# Nanobody design against a VRR-NUC domain protein

The target is the VRR-NUC domain-containing protein from Phascolarctobacterium faecium.

Target sequence: MERTEKDVERYLCKRVKELGGKAYKFVSPGNAGVPDRVIIIPVQTDLGIGLTYFAEVKKPGELPRPLQKVVMRQMAHKGANVFTVATYEDVDDACEDMKKDRRDIEVAVRYAEKRGVL

Starting nanobody, numbered sequentially along the chain: QVQLVESGGGSVQAGGSLRLSCAASGSNINNLKFGWFRQAPGKEREGVAALYVLIGLTYYADSVKGRFTVSLDNAKNTVYLQMNSLKPEDTALYYCAAKRGNFGVMLDPDAPDYWGQGTQVTVSA

The predicted pose of the binder on its target:
């Protein structure tokens, strides 16, 4: 079963939408190696906050190139959530990870709200 | 689902070296955080080293910093723990572990989602 990079990217966008989020094309002119998509996932709170991710999409069997890894590391050191997907299974796993993150932050926010916003 | 299989344990004299291997299968390991944990007899399991695969970020417990190195062979889906300058107090059952998601402290024994079966390391005086 051979999937193209475009097939994987399309599936990612579909699954993100099913989570109530959106995956926008990400372009940073003059900055090579940035991830292909920026993903916004809503968090169910009254604060109107969300989770932001950057996703690198590859053909099945491919890994991020060295420059892409460096850029993603730099982004992660600054607090960005980064991941890579190369198969539909990778996309499904990433969506489960984003759902876990959403649950964790919703719990943390509810705790902070009960404490009077610190 | 992620499967983790450790190997490379054994007995060594103090000052010696060993390299542990953790073969991972069942998922794209590039999005996982990996950790090495150890449990000595009568003690609680403790985090030793961690690797955030995608970005190559590593963390070490203070007791092993400068002596142990975690690394990855992406082609073999295998995480390694190089243990140098071993001491008798490093004697323990060593576990490979992995977690999903972005939150949680990887060296915390409650953080991992997947565990290997462990490999014994014994360091004699």

All structures and binding changes here are computed predictions, not measurements.

## Variant 1: S27D+F103K

S27D+F103K weakens predicted binding relative to the starting design, which remains the running best. Originally, binder Ser27 hydrogen-bonds to target Asp93, and binder Phe103 rests against target Leu51 and Asp101. The variant cannot be placed reliably, so repulsion between the new aspartate and target Asp93 is only a possible cause.

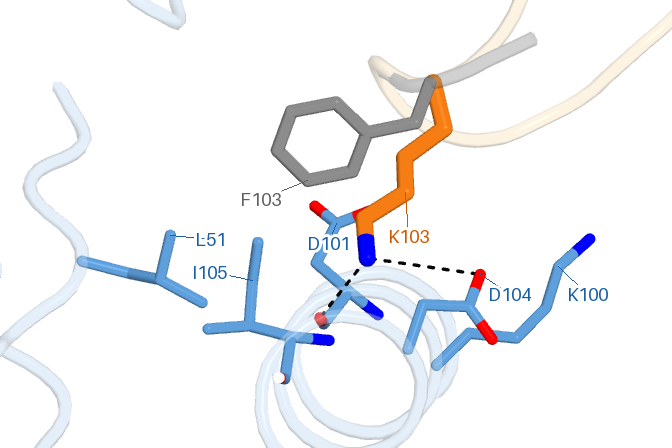
F103K, with the old side chain gray, the new one orange, and target residues including Leu51 and Asp101 blue. The close-ups each come from a single predicted structure, whose polar contacts are dashed; a bond that most other predictions lack is treated as absent in the text.

## Variant 2: I55Y+G56I+F103H

For I55Y+G56I+F103H, binding is predicted to deteriorate. In the running best, binder Ile55 in CDR2 lies against target helix residues Arg73 and Ala76. Bulkier side chains may crowd this helix, but no dependable complex emerges to show it, and F103H could also contribute.

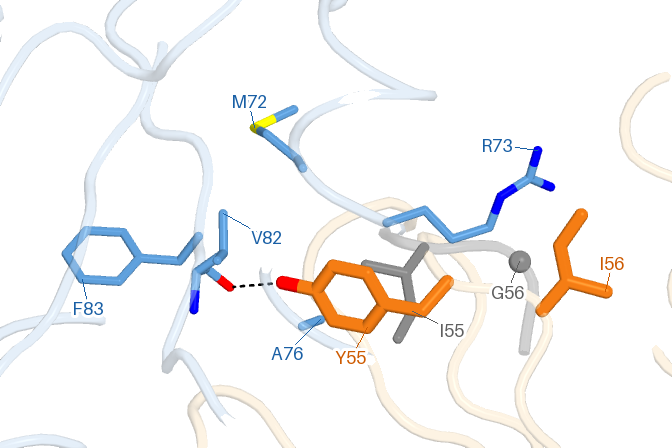
I55Y+G56I with target Met72, Arg73 and Ala76.

## Variant 3: I55V+N102F

The modelled interaction benefits from I55V+N102F, which becomes the running best. Binder Val55 loses a backbone hydrogen bond to target Arg73 but adds contact with target Met72. In CDR3, Phe102 gives up asparagine's side-chain hydrogen bond to target Asp101, keeps the backbone one, and reaches target Tyr53 and Phe83. Covering these aromatic strand residues plausibly helps, although neither substitution is tested alone.

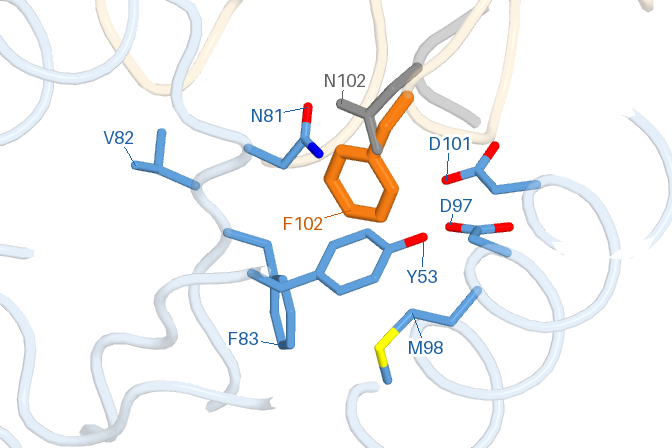
N102F with target Tyr53, Asn81, Phe83 and Asp101.

## Variant 4: R100H+F102L

R100H+F102L behaves in the model as a severely compromised binder. It yields no trustworthy binding geometry. Histidine is shorter than binder Arg100 and mostly neutral, so it probably cannot sustain the salt bridges to target Asp93 and Asp97. F102L also removes the binder's ring from the aromatic patch.

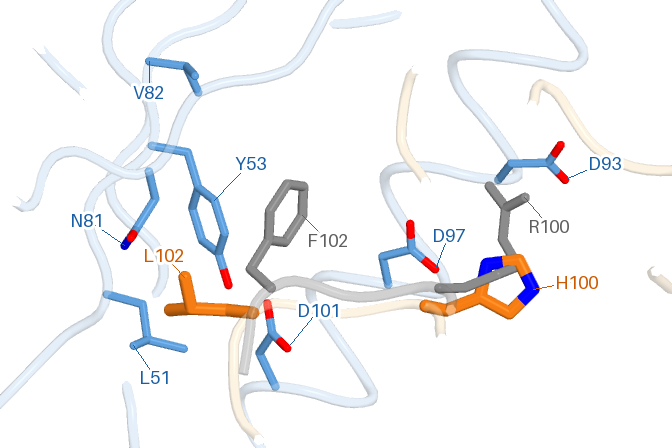
R100H+F102L with target Tyr53, Asp93 and Asp97.

## Variant 5: N30T+L54I+F103L

For predicted binding, N30T+L54I+F103L is detrimental. Binder Leu54 nestles against target Pro64, Val82, Phe83 and Thr84, whereas Ile54 only grazes this area, perhaps because it branches closer to the backbone. Binder Leu103 gains contact with target Ile105 and a backbone hydrogen bond to target Asp101, apparently without compensating.

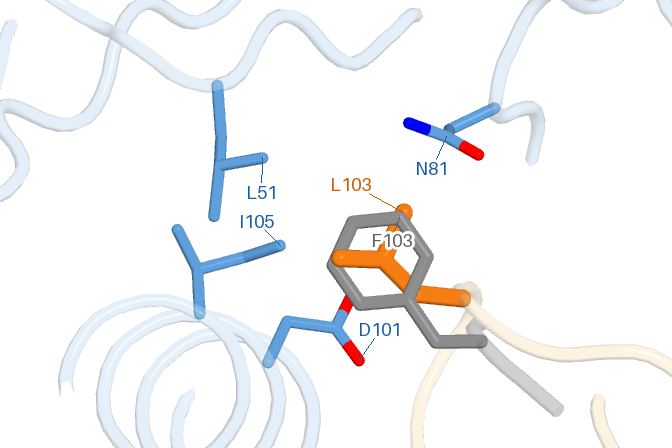
F103L with target Leu51, Asp101 and Ile105.

## Variant 6: N30S+K99Q

Incorporating N30S+K99Q is expected to boost affinity, and both substitutions carry forward. Binder Ser30, like the asparagine before it, only brushes target Leu63 and Thr84. Binder Gln99 makes no persistent contact, but it removes a positive charge near target Lys100, which suggests relief of repulsion.

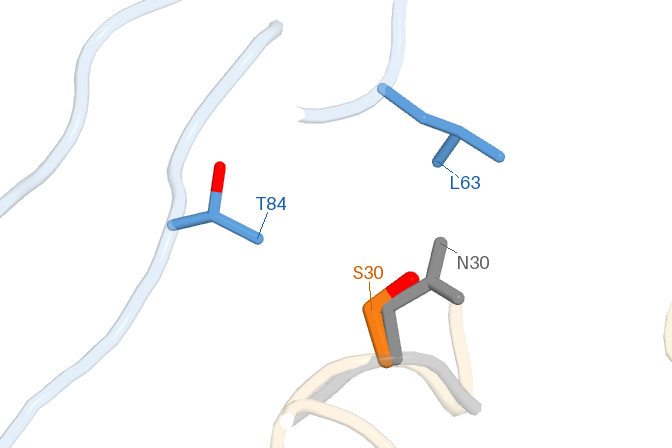
N30S with target Leu63 and Thr84.

## Variant 7: G56N+G101Q

G56N+G101Q weakens computed binding relative to the running best. Both binder glycines make only marginal contact. Binder Asn56 adds a backbone hydrogen bond to target Arg73, Gln101 merely skims target Asp97, and binder Val55 loses contact with target Ala76. These mixed changes do not clearly explain the decline.

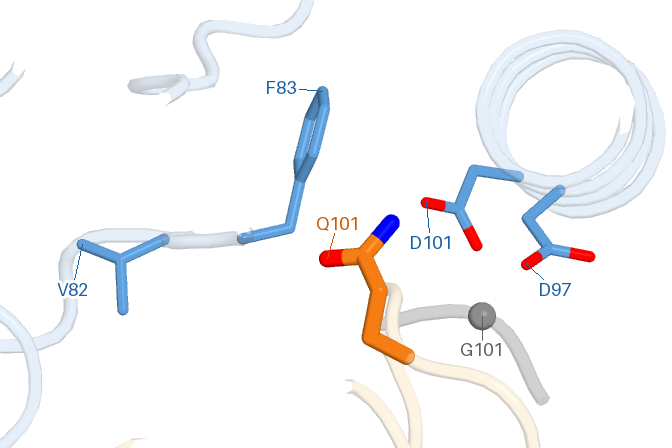
G101Q with target Asp97 and Asp101.

## Variant 8: Y52F+F103R

For Y52F+F103R, binding is predicted to improve, giving a new running best. Binder Phe52 replaces a hydrogen bond to the backbone of target Val82 with packing against that residue. Binder Arg103 gives up contact with target Leu51 for a hydrogen bond to target Asn81 and a salt bridge to target Asp101. Arginine plausibly suits this acidic helix, though Y52F may share the credit.

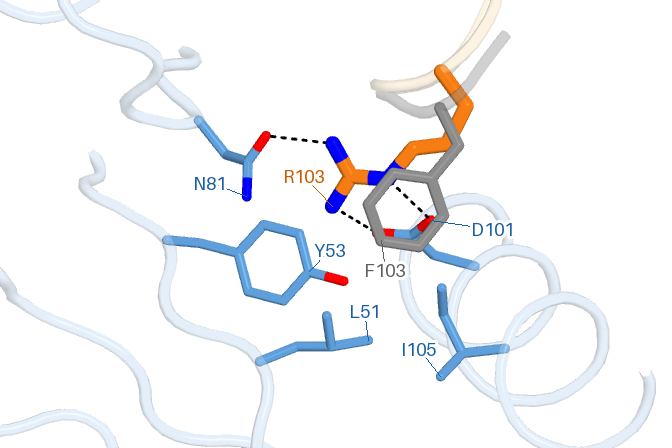
F103R with target Leu51, Asn81 and Asp101.

## Variant 9: N31Y+V53R+F102Y

The modelled interaction suffers greatly with N31Y+V53R+F102Y. No reliable complex is obtained, so the possible causes are inferred from the running best. N31Y removes an amide that hydrogen-bonds to the backbone of target Thr84, V53R puts positive charge near target Lys69, and F102Y brings a hydroxyl into a largely hydrophobic site.

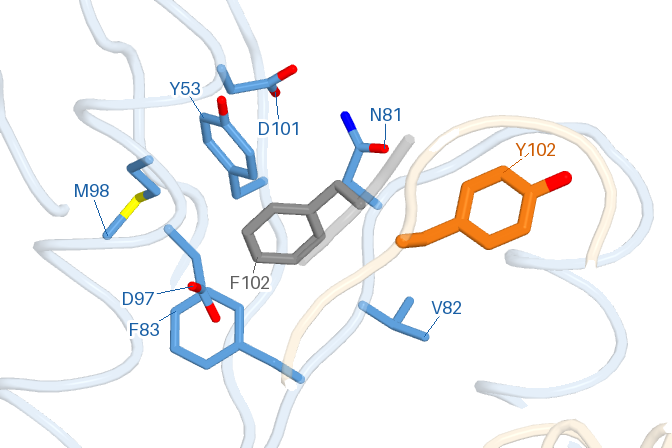
F102Y, laid onto the earlier design's pose, with target Tyr53, Phe83 and Met98.

## Variant 10: G56S+G101D

G56S+G101D behaves as a compromised binder in the prediction. Binder Ser56 gains a hydrogen bond to target Lys69, and binder position 101 trades its backbone hydrogen bond to target Asp97 for a salt bridge with target Lys100. Binder Arg103 loses its bond to target Asn81. Adding a carboxylate beside a mostly acidic helix may cost more than the bridge returns.

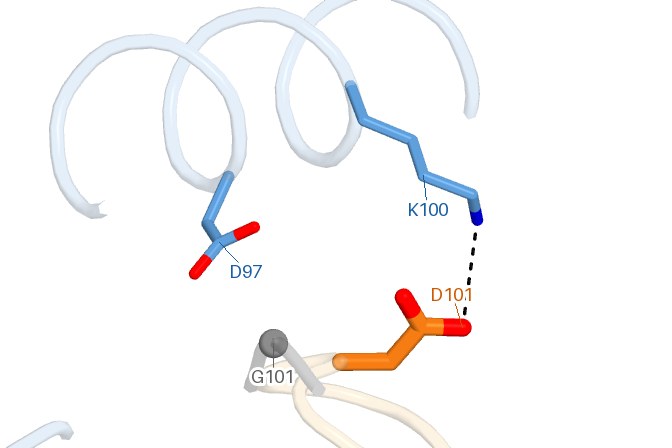
G101D with target Asp97 and Lys100.

## Variant 11: S30Q+L57D

As far as predicted binding goes, S30Q+L57D is beneficial, and both substitutions are kept. In CDR1, the longer Gln30 settles against target Leu63 and Thr84 and hydrogen-bonds to target Lys69. Binder Asp57 turns leucine's contact with target Arg73 into a salt bridge and hydrogen-bonds to target His77. Both seem to complement this basic helix.

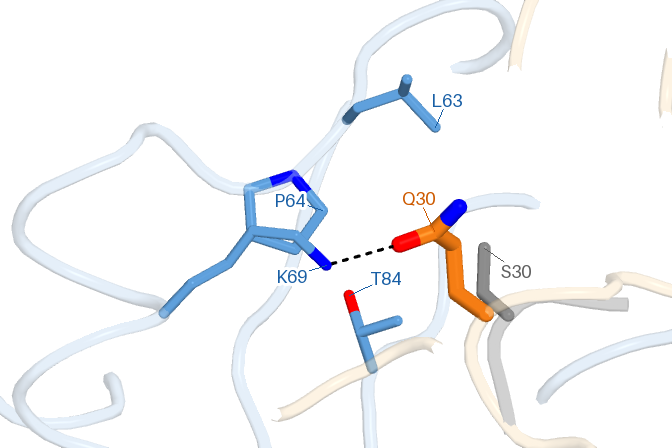
S30Q with target Leu63, Lys69 and Thr84.

## Variant 12: L54I+R100Y

Incorporating L54I+R100Y is expected to reduce affinity sharply. Binder Tyr100 still touches target Asp93, but arginine's salt bridges to target Asp93 and Asp97 are gone. Binder Ile54 loses leucine's contact with target Thr84 and its backbone hydrogen bond to target Lys69. Disturbing both regions at once may explain the size of the drop.

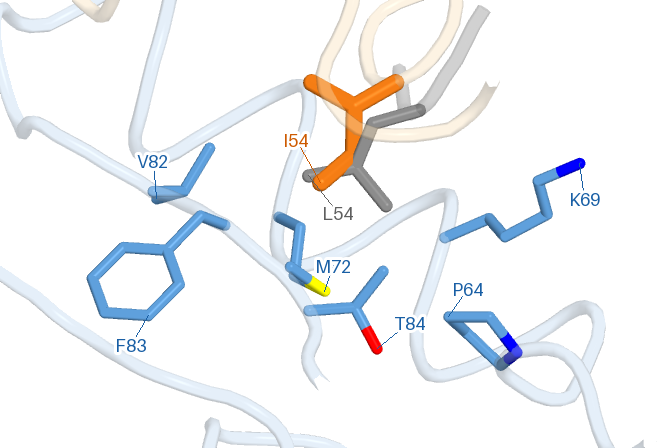
L54I with target Lys69, Met72, Val82, Phe83 and Thr84.

## Variant 13: Q30N+R103L

Q30N+R103L weakens predicted binding relative to the running best. The shorter binder Asn30 no longer bonds to target Lys69 and scarcely reaches target Leu63 and Thr84. Binder Leu103 gains contact with target Leu51 and a backbone hydrogen bond to target Asp101, but forfeits arginine's salt bridge and its bond to target Asn81. Lost reach and lost charge could both matter.

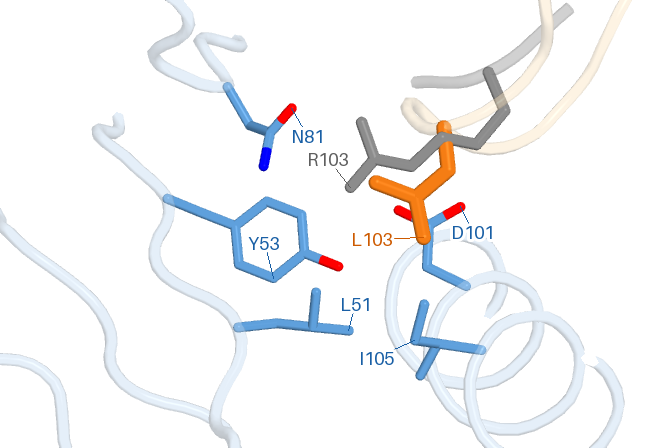
R103L with target Leu51, Asn81 and Asp101.

## Variant 14: L54P+R103P

For L54P+R103P, modelled binding deteriorates severely. The variant has no convincing placement on the target. Proline restricts the backbone and lacks an amide hydrogen, so it may distort both binder loops while removing the hydrophobic contacts of Leu54 and the charge of Arg103.

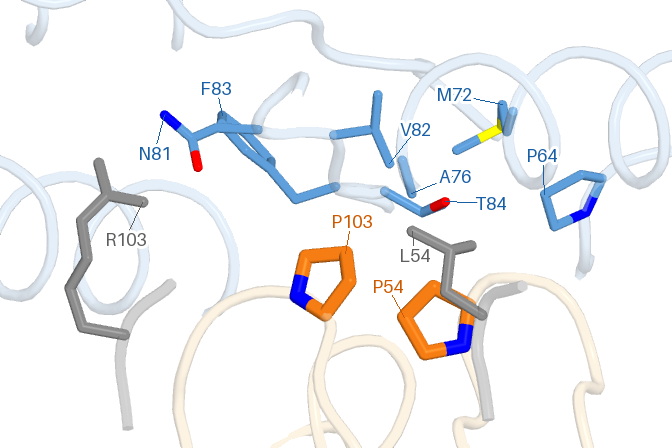
L54P+R103P with target Met72, Asn81, Val82 and Phe83.

## Variant 15: K33R+G56D+M106E

The computed interaction benefits from K33R+G56D+M106E, which becomes the running best. Binder Asp56 forms a salt bridge with target Lys69, where glycine has no lasting contact. Binder positions 33 and 106 make no stable target contact before or after. The bridge is therefore the likeliest explanation, although G56D is not tested alone.

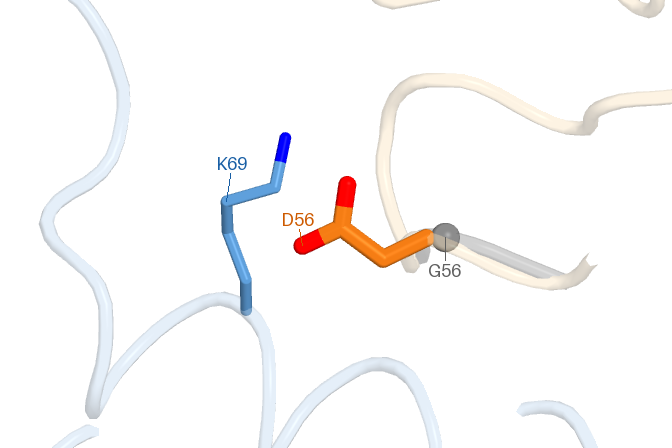
G56D with target Lys69.

## The best design

Variant 15 is the overall best, with a confidently modelled interface and far better predicted binding than the start. Relative to the start, it carries N30Q+K33R+Y52F+I55V+G56D+L57D+K99Q+N102F+F103R+M106E.

Final sequence: QVQLVESGGGSVQAGGSLRLSCAASGSNIQNLRFGWFRQAPGKEREGVAALFVLVDDTYYADSVKGRFTVSLDNAKNTVYLQMNSLKPEDTALYYCAAQRGFRGVELDPDAPDYWGQGTQVTVSA

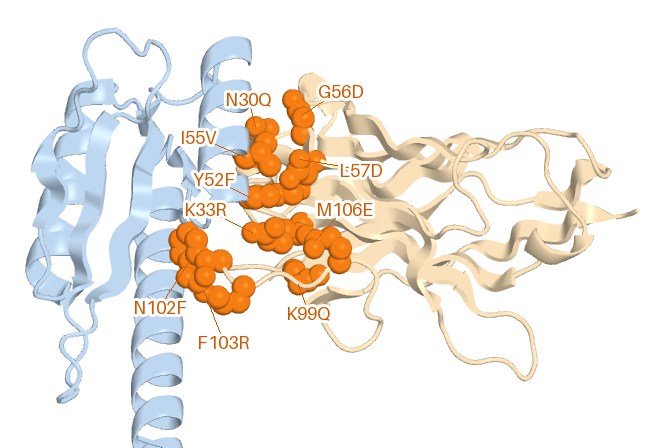
The final complex, with the target pale blue, the binder pale orange, and side chains that differ from the start as orange spheres.

## What this target wants from a binder

The predictions favor a hydrophobic centre flanked by complementary charges, though each preference is inferred from substitutions made in combination. In the centre, binder Leu54 and Val55 meet target Met72, Leu54 covers the target strand from Val82 to Thr84, and binder Phe102 lies against target Tyr53, Phe83 and Met98.

On one flank, the model favors aspartates at binder positions 56 and 57, facing target Lys69 and Arg73. On the other, it favors arginines at binder positions 100 and 103, facing target Asp93, Asp97 and Asp101. In CDR1, the amides of Asn28, Gln30 and Asn31 hydrogen-bond to target Asp90, Lys69 and the Thr84 backbone, respectively.

The predictions argue against replacing binder Leu54, Arg100 or Phe102, even conservatively, and against glutamine or aspartate in place of binder Gly101. They also suggest avoiding prolines at the main contact positions, bulky residues at binder positions 55 and 56, and like charges facing each other across the interface.